Fitting a nanobody to a ubiquitin-like domain protein

A phenylalanine on a short helix anchors this site, its ring surrounded by nanobody side chains. It belongs to our target, a ubiquitin-like domain-containing protein from Heterotrichida.

Target: MASRLISLDTQFIRVKTSRNETFFVTCRPRDTIRYIKSALKLMSGIPTEEMKLYLVNRLLEDDSTLYDQQVGDGCIVYLVSKKVTGEWENISLILASKDEASTFLKSTDSPGKTLV

Starting nanobody: DVQLVESGGGSVQAGGSLRLSCAASGKTSNILAMGWFRQAPGKEREGVAAGNKVYGTTYYADSVKGRFTVSLDNAENTVYLQMNSLKPEDTALYYCAARALVETPSGELTKKRYWGQGTQVTVSS

Predicted structure:
Amino acid sequence: MASRLISLDTQFIRVKTSRNETFFVTCRPRDTIRYIKSALKLMSGIPTEEMKLYLVNRLLEDDSTLYDQQVGDGCIVYLVSKKVTGEWENISLILASKDEASTFLKSTDSPGKTLV
Amino acid sequence: DVQLVESGGGSVQAGGSLRLSCAASGKTSNILAMGWFRQAPGKEREGVAAGNKVYGTTYYADSVKGRFTVSLDNAENTVYLQMNSLKPEDTALYYCAARALVETPSGELTKKRYWGQGTQVTVSS
Repeated sequence: MASRLISLDTQFIRVKTSRNETFFVTCRPRDTIRYIKSALKLMSGIPTEEMKLYLVNRLLEDDSTLYDQQVGDGCIVYLVSKKVTGEWENISLILASKDEASTFLKSTDSPGKTLV
Repeated sequence: DVQLVESGGGSVQAGGSLRLSCAASGKTSNILAMGWFRQAPGKEREGVAAGNKVYGTTYYADSVKGRFTVSLDNAENTVYLQMNSLKPEDTALYYCAARALVETPSGELTKKRYWGQGTQVTVSS
């Protein structure tokens, strides 16, 4: 009976789009963002040069690993693609939270030195 | 890079109504929320009402619920505040504000708050 190996470093990330789609990408910590983009191309048909991947507010670099960029198991990563017009999608449509109005209103920012 | 210009302030007797407008210009496609804050003399600035530009939901301070209505016109990049049943305690300098995403040179995104110059609302008894 052959022994079975369980890979403890196998993970997946959740890649969300502007259309509220979620792609689940199986990966390992040593995989690069370039690898993730290649997987997404197969799933979505979007060319890799027309993709940007963000962890929250940080643009992920193609040639660095998931581990080095602190992209862990189950992380949500946002896919921003290039529109047919040649412009990139507006990331605000992806990153706005449902409670943005309430958090904005409750923020207690000092006005500081504003122009008079 | 968002500029905000308020209009519509003025004086009114208690029980009256006013409508404030605020037009946004510049990089308005990056705006996440727009709303209104106010500051009465000797008091801290407080939030009044805001709208979520993406989801369309609104949020109000308890003191204005049922009397004030905030609305967003995305085509005109304009936020409105309809103020009804005004009370003397509503007297304040009203500021339009927006929260927008901005991109640093390294490509990182951060949220930044922008303010208008303010418009005075005075409610006499």

That residue is target Phe104. Both chains are numbered sequentially, without an antibody scheme, and every mutated residue is the binder's. All structures and effects here are computed predictions, and real binding may differ.

We begin with Asn30 to Thr in CDR1 and Gly107 to Asn in CDR3. Asn30 grazes target Asn90, and Gly107 grazes target Tyr54, Asn57 and Leu59. Might this design bind more poorly than the start, our reference?

Prediction: No, binding should be similar. Backbone hydrogen bonds form with target Ser92 and Leu59 but bring no evident gain, so the reference stays.

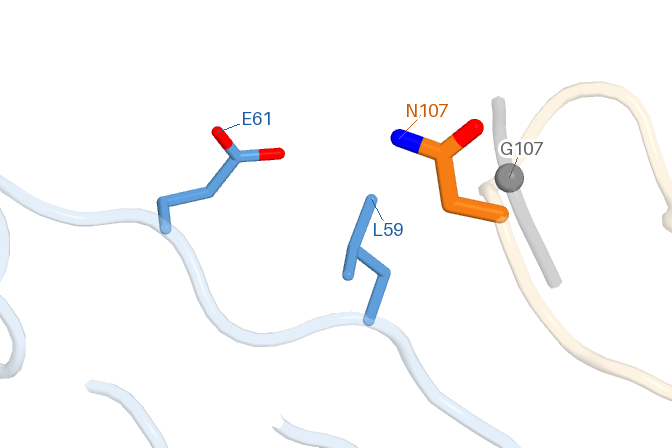
Gly107 to Asn, old residue gray and new orange, with target Leu59 and Glu61 in blue. Only one of the repeated predictions is pictured each time, with dashes for its possible hydrogen bonds; the description keeps to bonds found in a majority of the models.

Take Ala50 to Phe and Asn52 to Arg in CDR2, with Lys111 to Glu in CDR3. Ala50 touches target Ala101 and Leu105, Asn52 hydrogen-bonds to the target backbone at Ser97 and Lys98, and Lys111 pairs with target Glu100. Stronger than the reference, or weaker?

Prediction: Much weaker. No reliable binding pose emerges. Crowding in CDR2 and repulsion from Glu100 are both plausible causes.

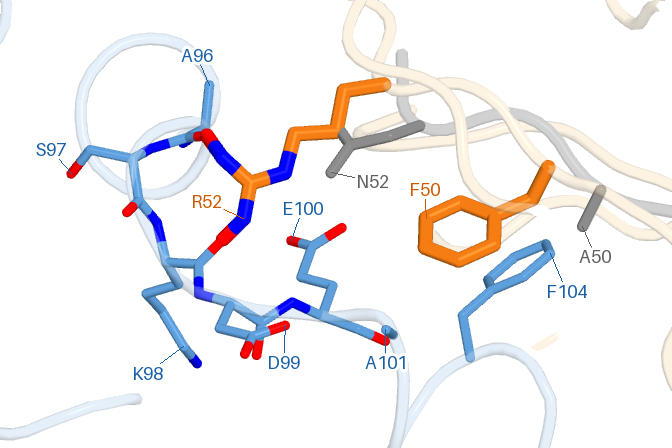
Asn52 to Arg and Ala50 to Phe, with target Ala96 through Ala101 and Phe104.

Consider Tyr59 to Trp in CDR2 and Ala97 to Leu in CDR3. Tyr59 lies against target Ala101, Ser102, Leu105 and Lys106, while Ala97 meets target Phe104. We want to match the reference at least. Does this clear the bar?

Prediction: No, it falls short. Its placement is uncertain, perhaps because the larger side chains lack room against the helix.

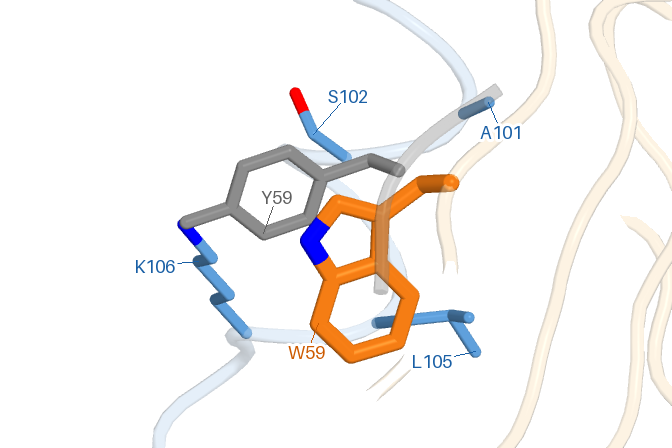
Tyr59 to Trp, with target Ala101, Ser102, Leu105 and Lys106.

Now try Asn52 to His, Tyr55 to Phe and Glu108 to Arg. Asn52 and its CDR2 neighbor Tyr55 hold the target loop around Ser97, while Glu108 in CDR3 brushes target Asn57 and Arg58. Does binding improve?

Prediction: No, it declines. With no dependable pose, we can only suspect that histidine fails to reproduce asparagine's hydrogen bonds.

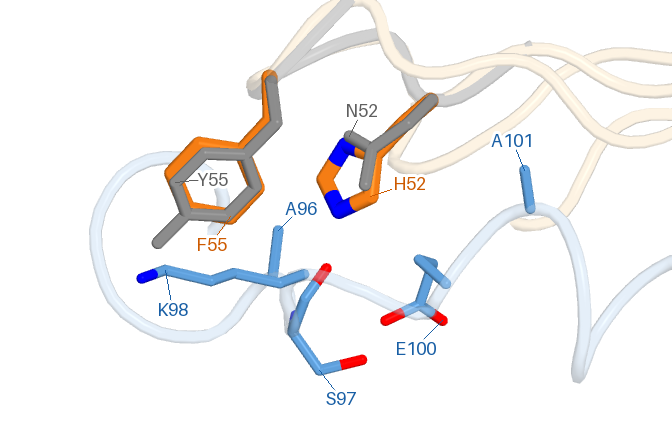
Asn52 to His and Tyr55 to Phe, overlaid on the reference pose near target Ala96, Ser97 and Lys98.

Combine Gly35 to Thr, Tyr55 to Arg and Leu101 to Met. Gly35 in CDR1 skims target Phe104, Tyr55 covers target Ala96 through Lys98, and Leu101 in CDR3 meets target Ile91, Ser92 and Leu95. Any binding penalty?

Prediction: Yes, a penalty. The complex is too uncertain for contacts to identify a culprit.

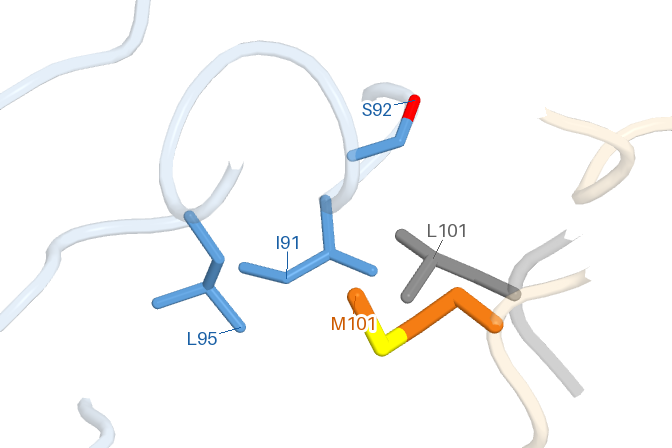
Leu101 to Met, with target Ile91, Ser92 and Leu95.

Suppose we make Ala33 to Trp, Gly35 to Leu and Tyr59 to Leu. In CDR1, Ala33 rests on target Phe104 and Gly35 just reaches it, while Tyr59 lies along the same helix. Would ordering this give us a better binder?

Prediction: No, a worse one. It finds no convincing pose, possibly because the added bulk fills the space Phe104 needs.

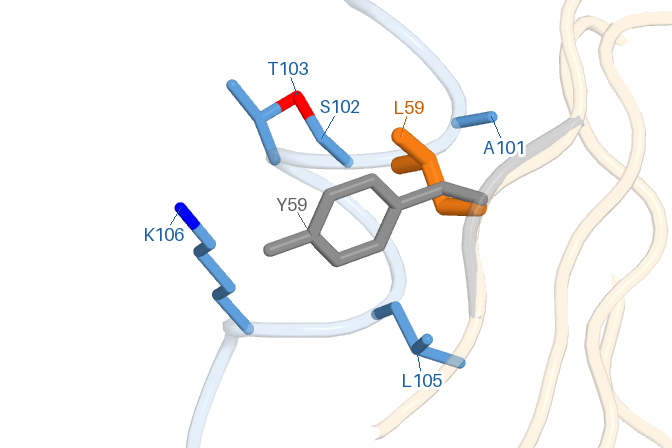
Tyr59 to Leu, overlaid on the reference pose near target Ala101, Ser102, Leu105 and Lys106.

Next come Gly35 to Ala and Gly107 to Val. These glycines make glancing contacts, at target Phe104 and around target Asn57 respectively. Should we expect poorer binding?

Prediction: No, it should be similar, and the reference stands. Ala35 now rests against Phe104, but binder framework residue Phe37 loses that contact, which may make an even trade.

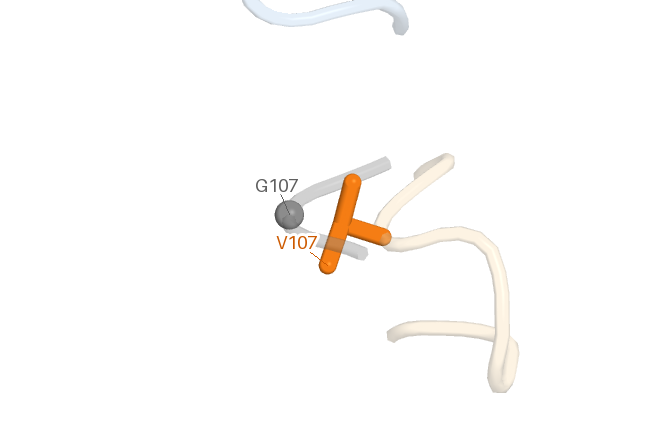
Gly107 to Val, with no target residue near enough to draw.

Try Leu32 to Val and Tyr59 to Phe. Leu32 in CDR1 touches target Ser92, Ala96 and Glu100, and Tyr59 hydrogen-bonds to target Lys106. Is this binder stronger or weaker?

Prediction: Neither, so we keep the reference. The pose shifts, but both positions retain their packing partners. The bond to Lys106 disappears, suggesting that the hydroxyl is dispensable.

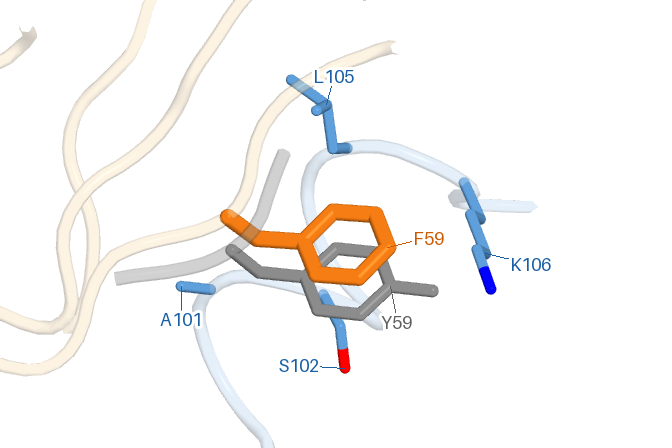
Tyr59 to Phe, with target Ala101, Ser102, Leu105 and Lys106.

Here are Leu32 to Lys, Asn52 to Gln and Ala98 to Leu. Leu32 sits against target Ala96, Asn52 bonds to the neighboring target backbone, and Ala98 in CDR3 grazes target Phe104. Is this at least as good as the reference?

Prediction: No, it falls short. The pose is unresolved. Glutamine's extra length may misplace the amide, although either other mutation could be responsible.

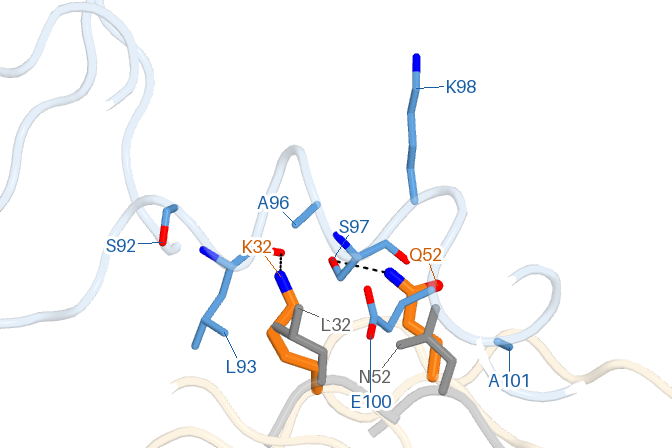
Asn52 to Gln and Leu32 to Lys, with target Ser92, Ala96, Ser97, Lys98 and Glu100.

Consider Val54 to Tyr, Glu108 to Asp and Lys111 to Arg. Val54 in CDR2 touches target Ser92, Leu93 and Ala96, Glu108 brushes target Arg58, and Lys111 forms a salt bridge with target Glu100. Is binding improved?

Prediction: Yes, and this design becomes the reference. Binder Tyr54 keeps valine's partners, while Asp108 presses against Arg58 and bonds to the backbone of target Leu59. Arg111, with more hydrogen-bond donors, keeps the salt bridge and also reaches the backbone of target Leu95. These bonds probably help, though no mutation is isolated.

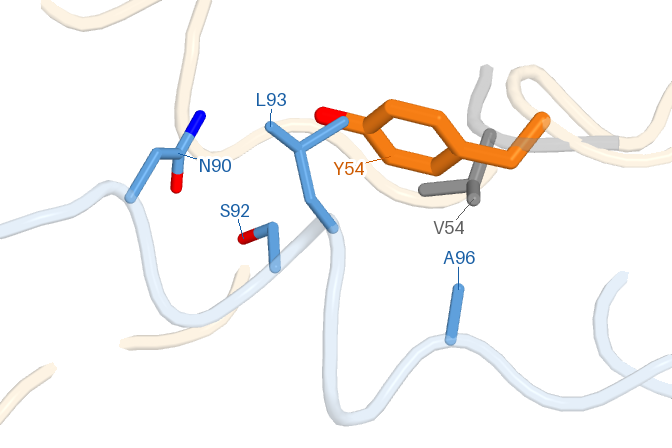
Val54 to Tyr, with target Asn90, Ser92, Leu93 and Ala96.

From there, make Met34 to Ala in CDR1, Ala97 to Met and Arg111 to Lys. Met34 skims target Phe104, Ala97 lies against it, and Arg111 links target Leu95 and Glu100. Is there a cost?

Prediction: Yes, a large one. No trustworthy pose remains. Met97 may crowd Phe104, Ala34 may loosen the nanobody's core, and lysine may forfeit the Leu95 bond.

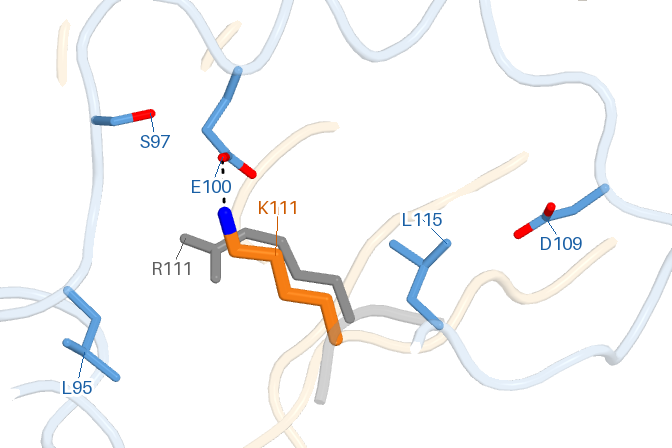
Arg111 to Lys, with target Leu95, Ser97 and Glu100.

In CDR3, try Gly107 to Asp and Lys112 to Tyr. Gly107 lightly touches target Tyr54 and Leu59, and Lys112 rests on target Pro111 and Gly112. Would we be ordering a better binder?

Prediction: No, a much worse one. Its placement is unclear, and so is the cause. Designs with neutral Asn or Val at 107 hold level, which casts suspicion on the new charge or on Tyr112.

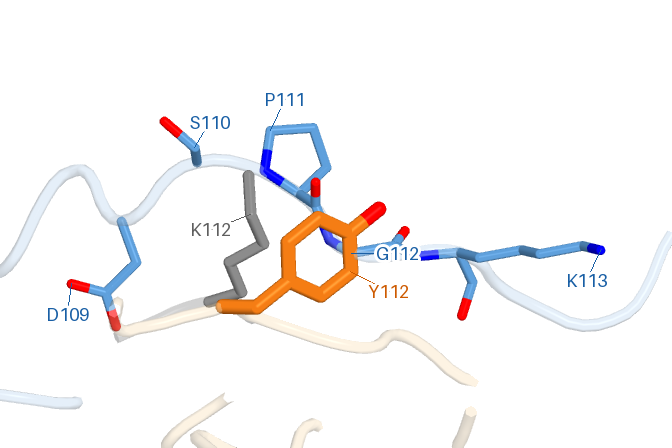
Lys112 to Tyr, overlaid on the reference pose near target Asp109 through Lys113.

Take Tyr55 to Phe, Tyr59 to Phe and Arg113 to Gln. The tyrosines cover the target's Ser97 loop and adjoining helix. Arg113 in CDR3 hydrogen-bonds to target Phe104, Ser107, Ser110 and Gly112. Might binding suffer?

Prediction: No, it should be comparable, leaving the reference unchanged. Both rings keep their packing, and Gln113 still touches Phe104 and bonds to Ser107. The hydroxyls and arginine's additional bonds appear unnecessary.

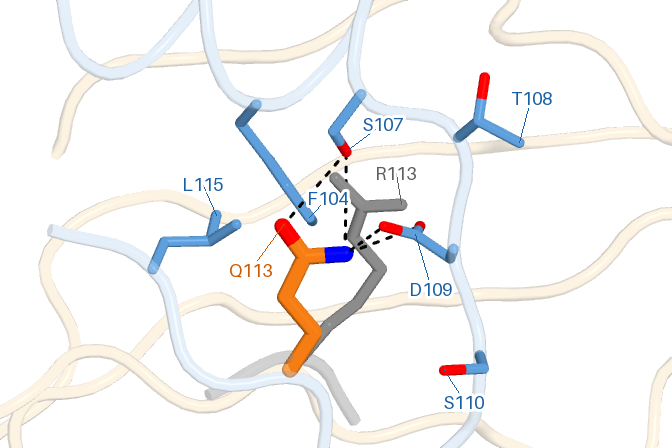
Arg113 to Gln, with target Phe104 and Ser107 through Ser110.

Now pair Ala33 to Tyr with Tyr55 to Thr. Ala33 sits against target Glu100 and Phe104, and Tyr55 spans target Ala96 through Lys98. Which describes the result, stronger or weaker?

Prediction: Far weaker. The design has no well-defined pose. As with tryptophan, a ring at 33 may obstruct Phe104, and threonine may cover too little of the loop.

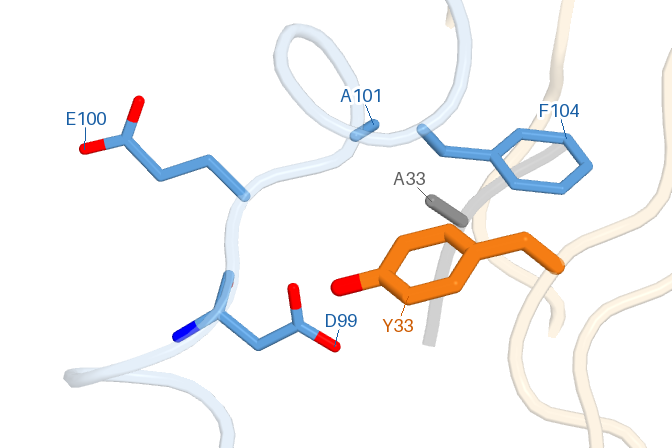
Ala33 to Tyr, with target Asp99, Glu100, Ala101 and Phe104.

Consider Leu109 to Gly and Arg113 to Phe, both in CDR3. Leu109 contacts target Tyr54, Asn57 and Ile91, with backbone bonds to Asn57. Arg113 holds target Phe104 and the following loop. Does this meet the reference's standard?

Prediction: Yes, it far surpasses it and becomes the reference. The pose shifts, with Phe113 against target Phe104, Ser107 and Asp109, and Gly109 only grazing target Val56. Binder Asn30 now bonds to Asn57. Aromatic packing and a more flexible loop may both favor this arrangement.

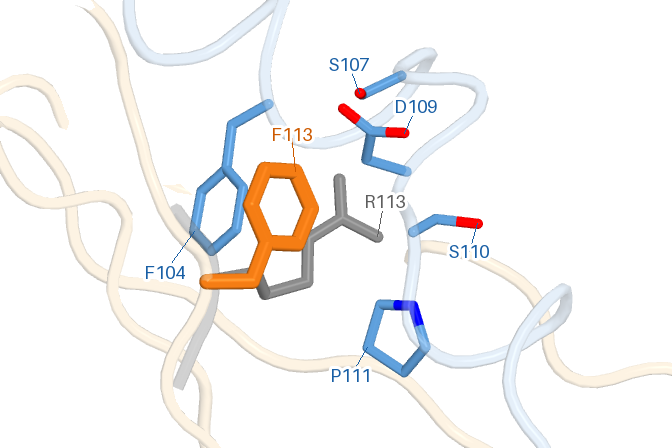
Arg113 to Phe, with the old binder overlaid on the new pose near target Phe104, Ser107 and Asp109.

In CDR2, make Tyr55 to Arg, Thr58 to Ile and Tyr59 to Lys. Tyr55 touches target Leu93 and Ala96 through Lys98, Thr58 has no consistent partner, and Tyr59 follows the helix to target Lys106. Does this improve on the reference?

Prediction: Yes, and all three mutations carry forward. Arg55 hydrogen-bonds to the backbone of Leu93 and Ala96, Lys59 lies against target Ala101, Ser102 and Leu105, and Ile58 remains unengaged. Arginine plausibly suits those backbone carbonyls, but it also appears in an earlier, weaker design, so context seems to matter.

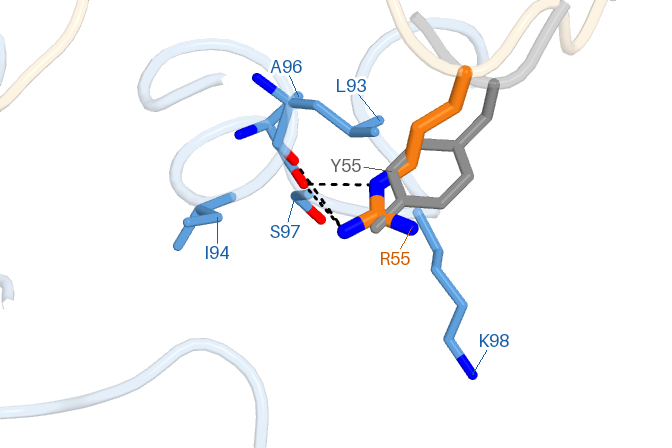
Tyr55 to Arg, with target Leu93, Ala96 and Lys98.

Try Ser106 to Gly, Gly109 to Leu and Arg111 to Lys in CDR3. Ser106 bonds backbone to backbone with target Ile76, Gly109 skims target Val56, and Arg111 holds target Leu95 and Glu100. Any penalty here?

Prediction: Yes, a heavy one. Leu109 regains its former contacts and Lys111 keeps the salt bridge, but the bonds to Ile76 and Leu95 vanish, as does binder Arg55's hold on target Leu93. The mutations may together draw the nanobody toward its earlier arrangement.

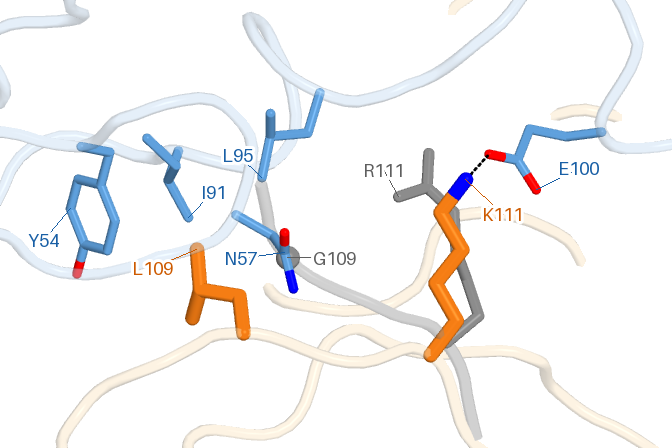
Gly109 to Leu and Arg111 to Lys, with the old binder overlaid on the new pose near target Tyr54, Asn57, Ile91, Leu95 and Glu100.

The best design therefore carries Val54 to Tyr, Tyr55 to Arg, Thr58 to Ile, Tyr59 to Lys, Glu108 to Asp, Leu109 to Gly, Lys111 to Arg and Arg113 to Phe. It has a confidently modelled interface and is predicted to bind far better than the start.

Its sequence: DVQLVESGGGSVQAGGSLRLSCAASGKTSNILAMGWFRQAPGKEREGVAAGNKYRGTIKYADSVKGRFTVSLDNAENTVYLQMNSLKPEDTALYYCAARALVETPSGDGTRKFYWGQGTQVTVSS

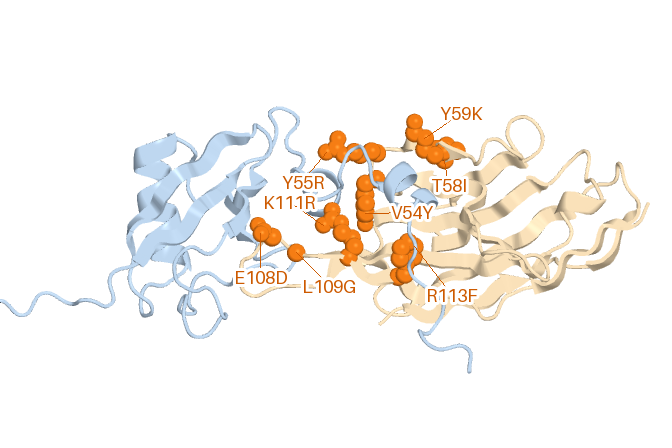
The whole complex, target pale blue and binder pale orange, with side chains that differ from the start as orange spheres.

What does this target want? Around its Phe104, the predictions favor small binder residues at 33, 50 and 97, bordered by aromatic Phe37 and Phe113. They favor positive partners for target Glu100, supplied by binder Arg99 and Arg111, and hydrogen-bond donors for the target backbone from Leu93 to Ser97, supplied by binder Asn52, Arg55 and Arg111. Binder position 59 accepts tyrosine, phenylalanine or lysine along the helix. The preferred CDR3 has glycine at 109, with Ser106 bonded to target Ile76.

The predictions disfavor designs that add bulk around target Phe104, replace binder Asn52 or put a negative charge opposite target Glu100. Because the mutations come in groups, each of these preferences remains an inference.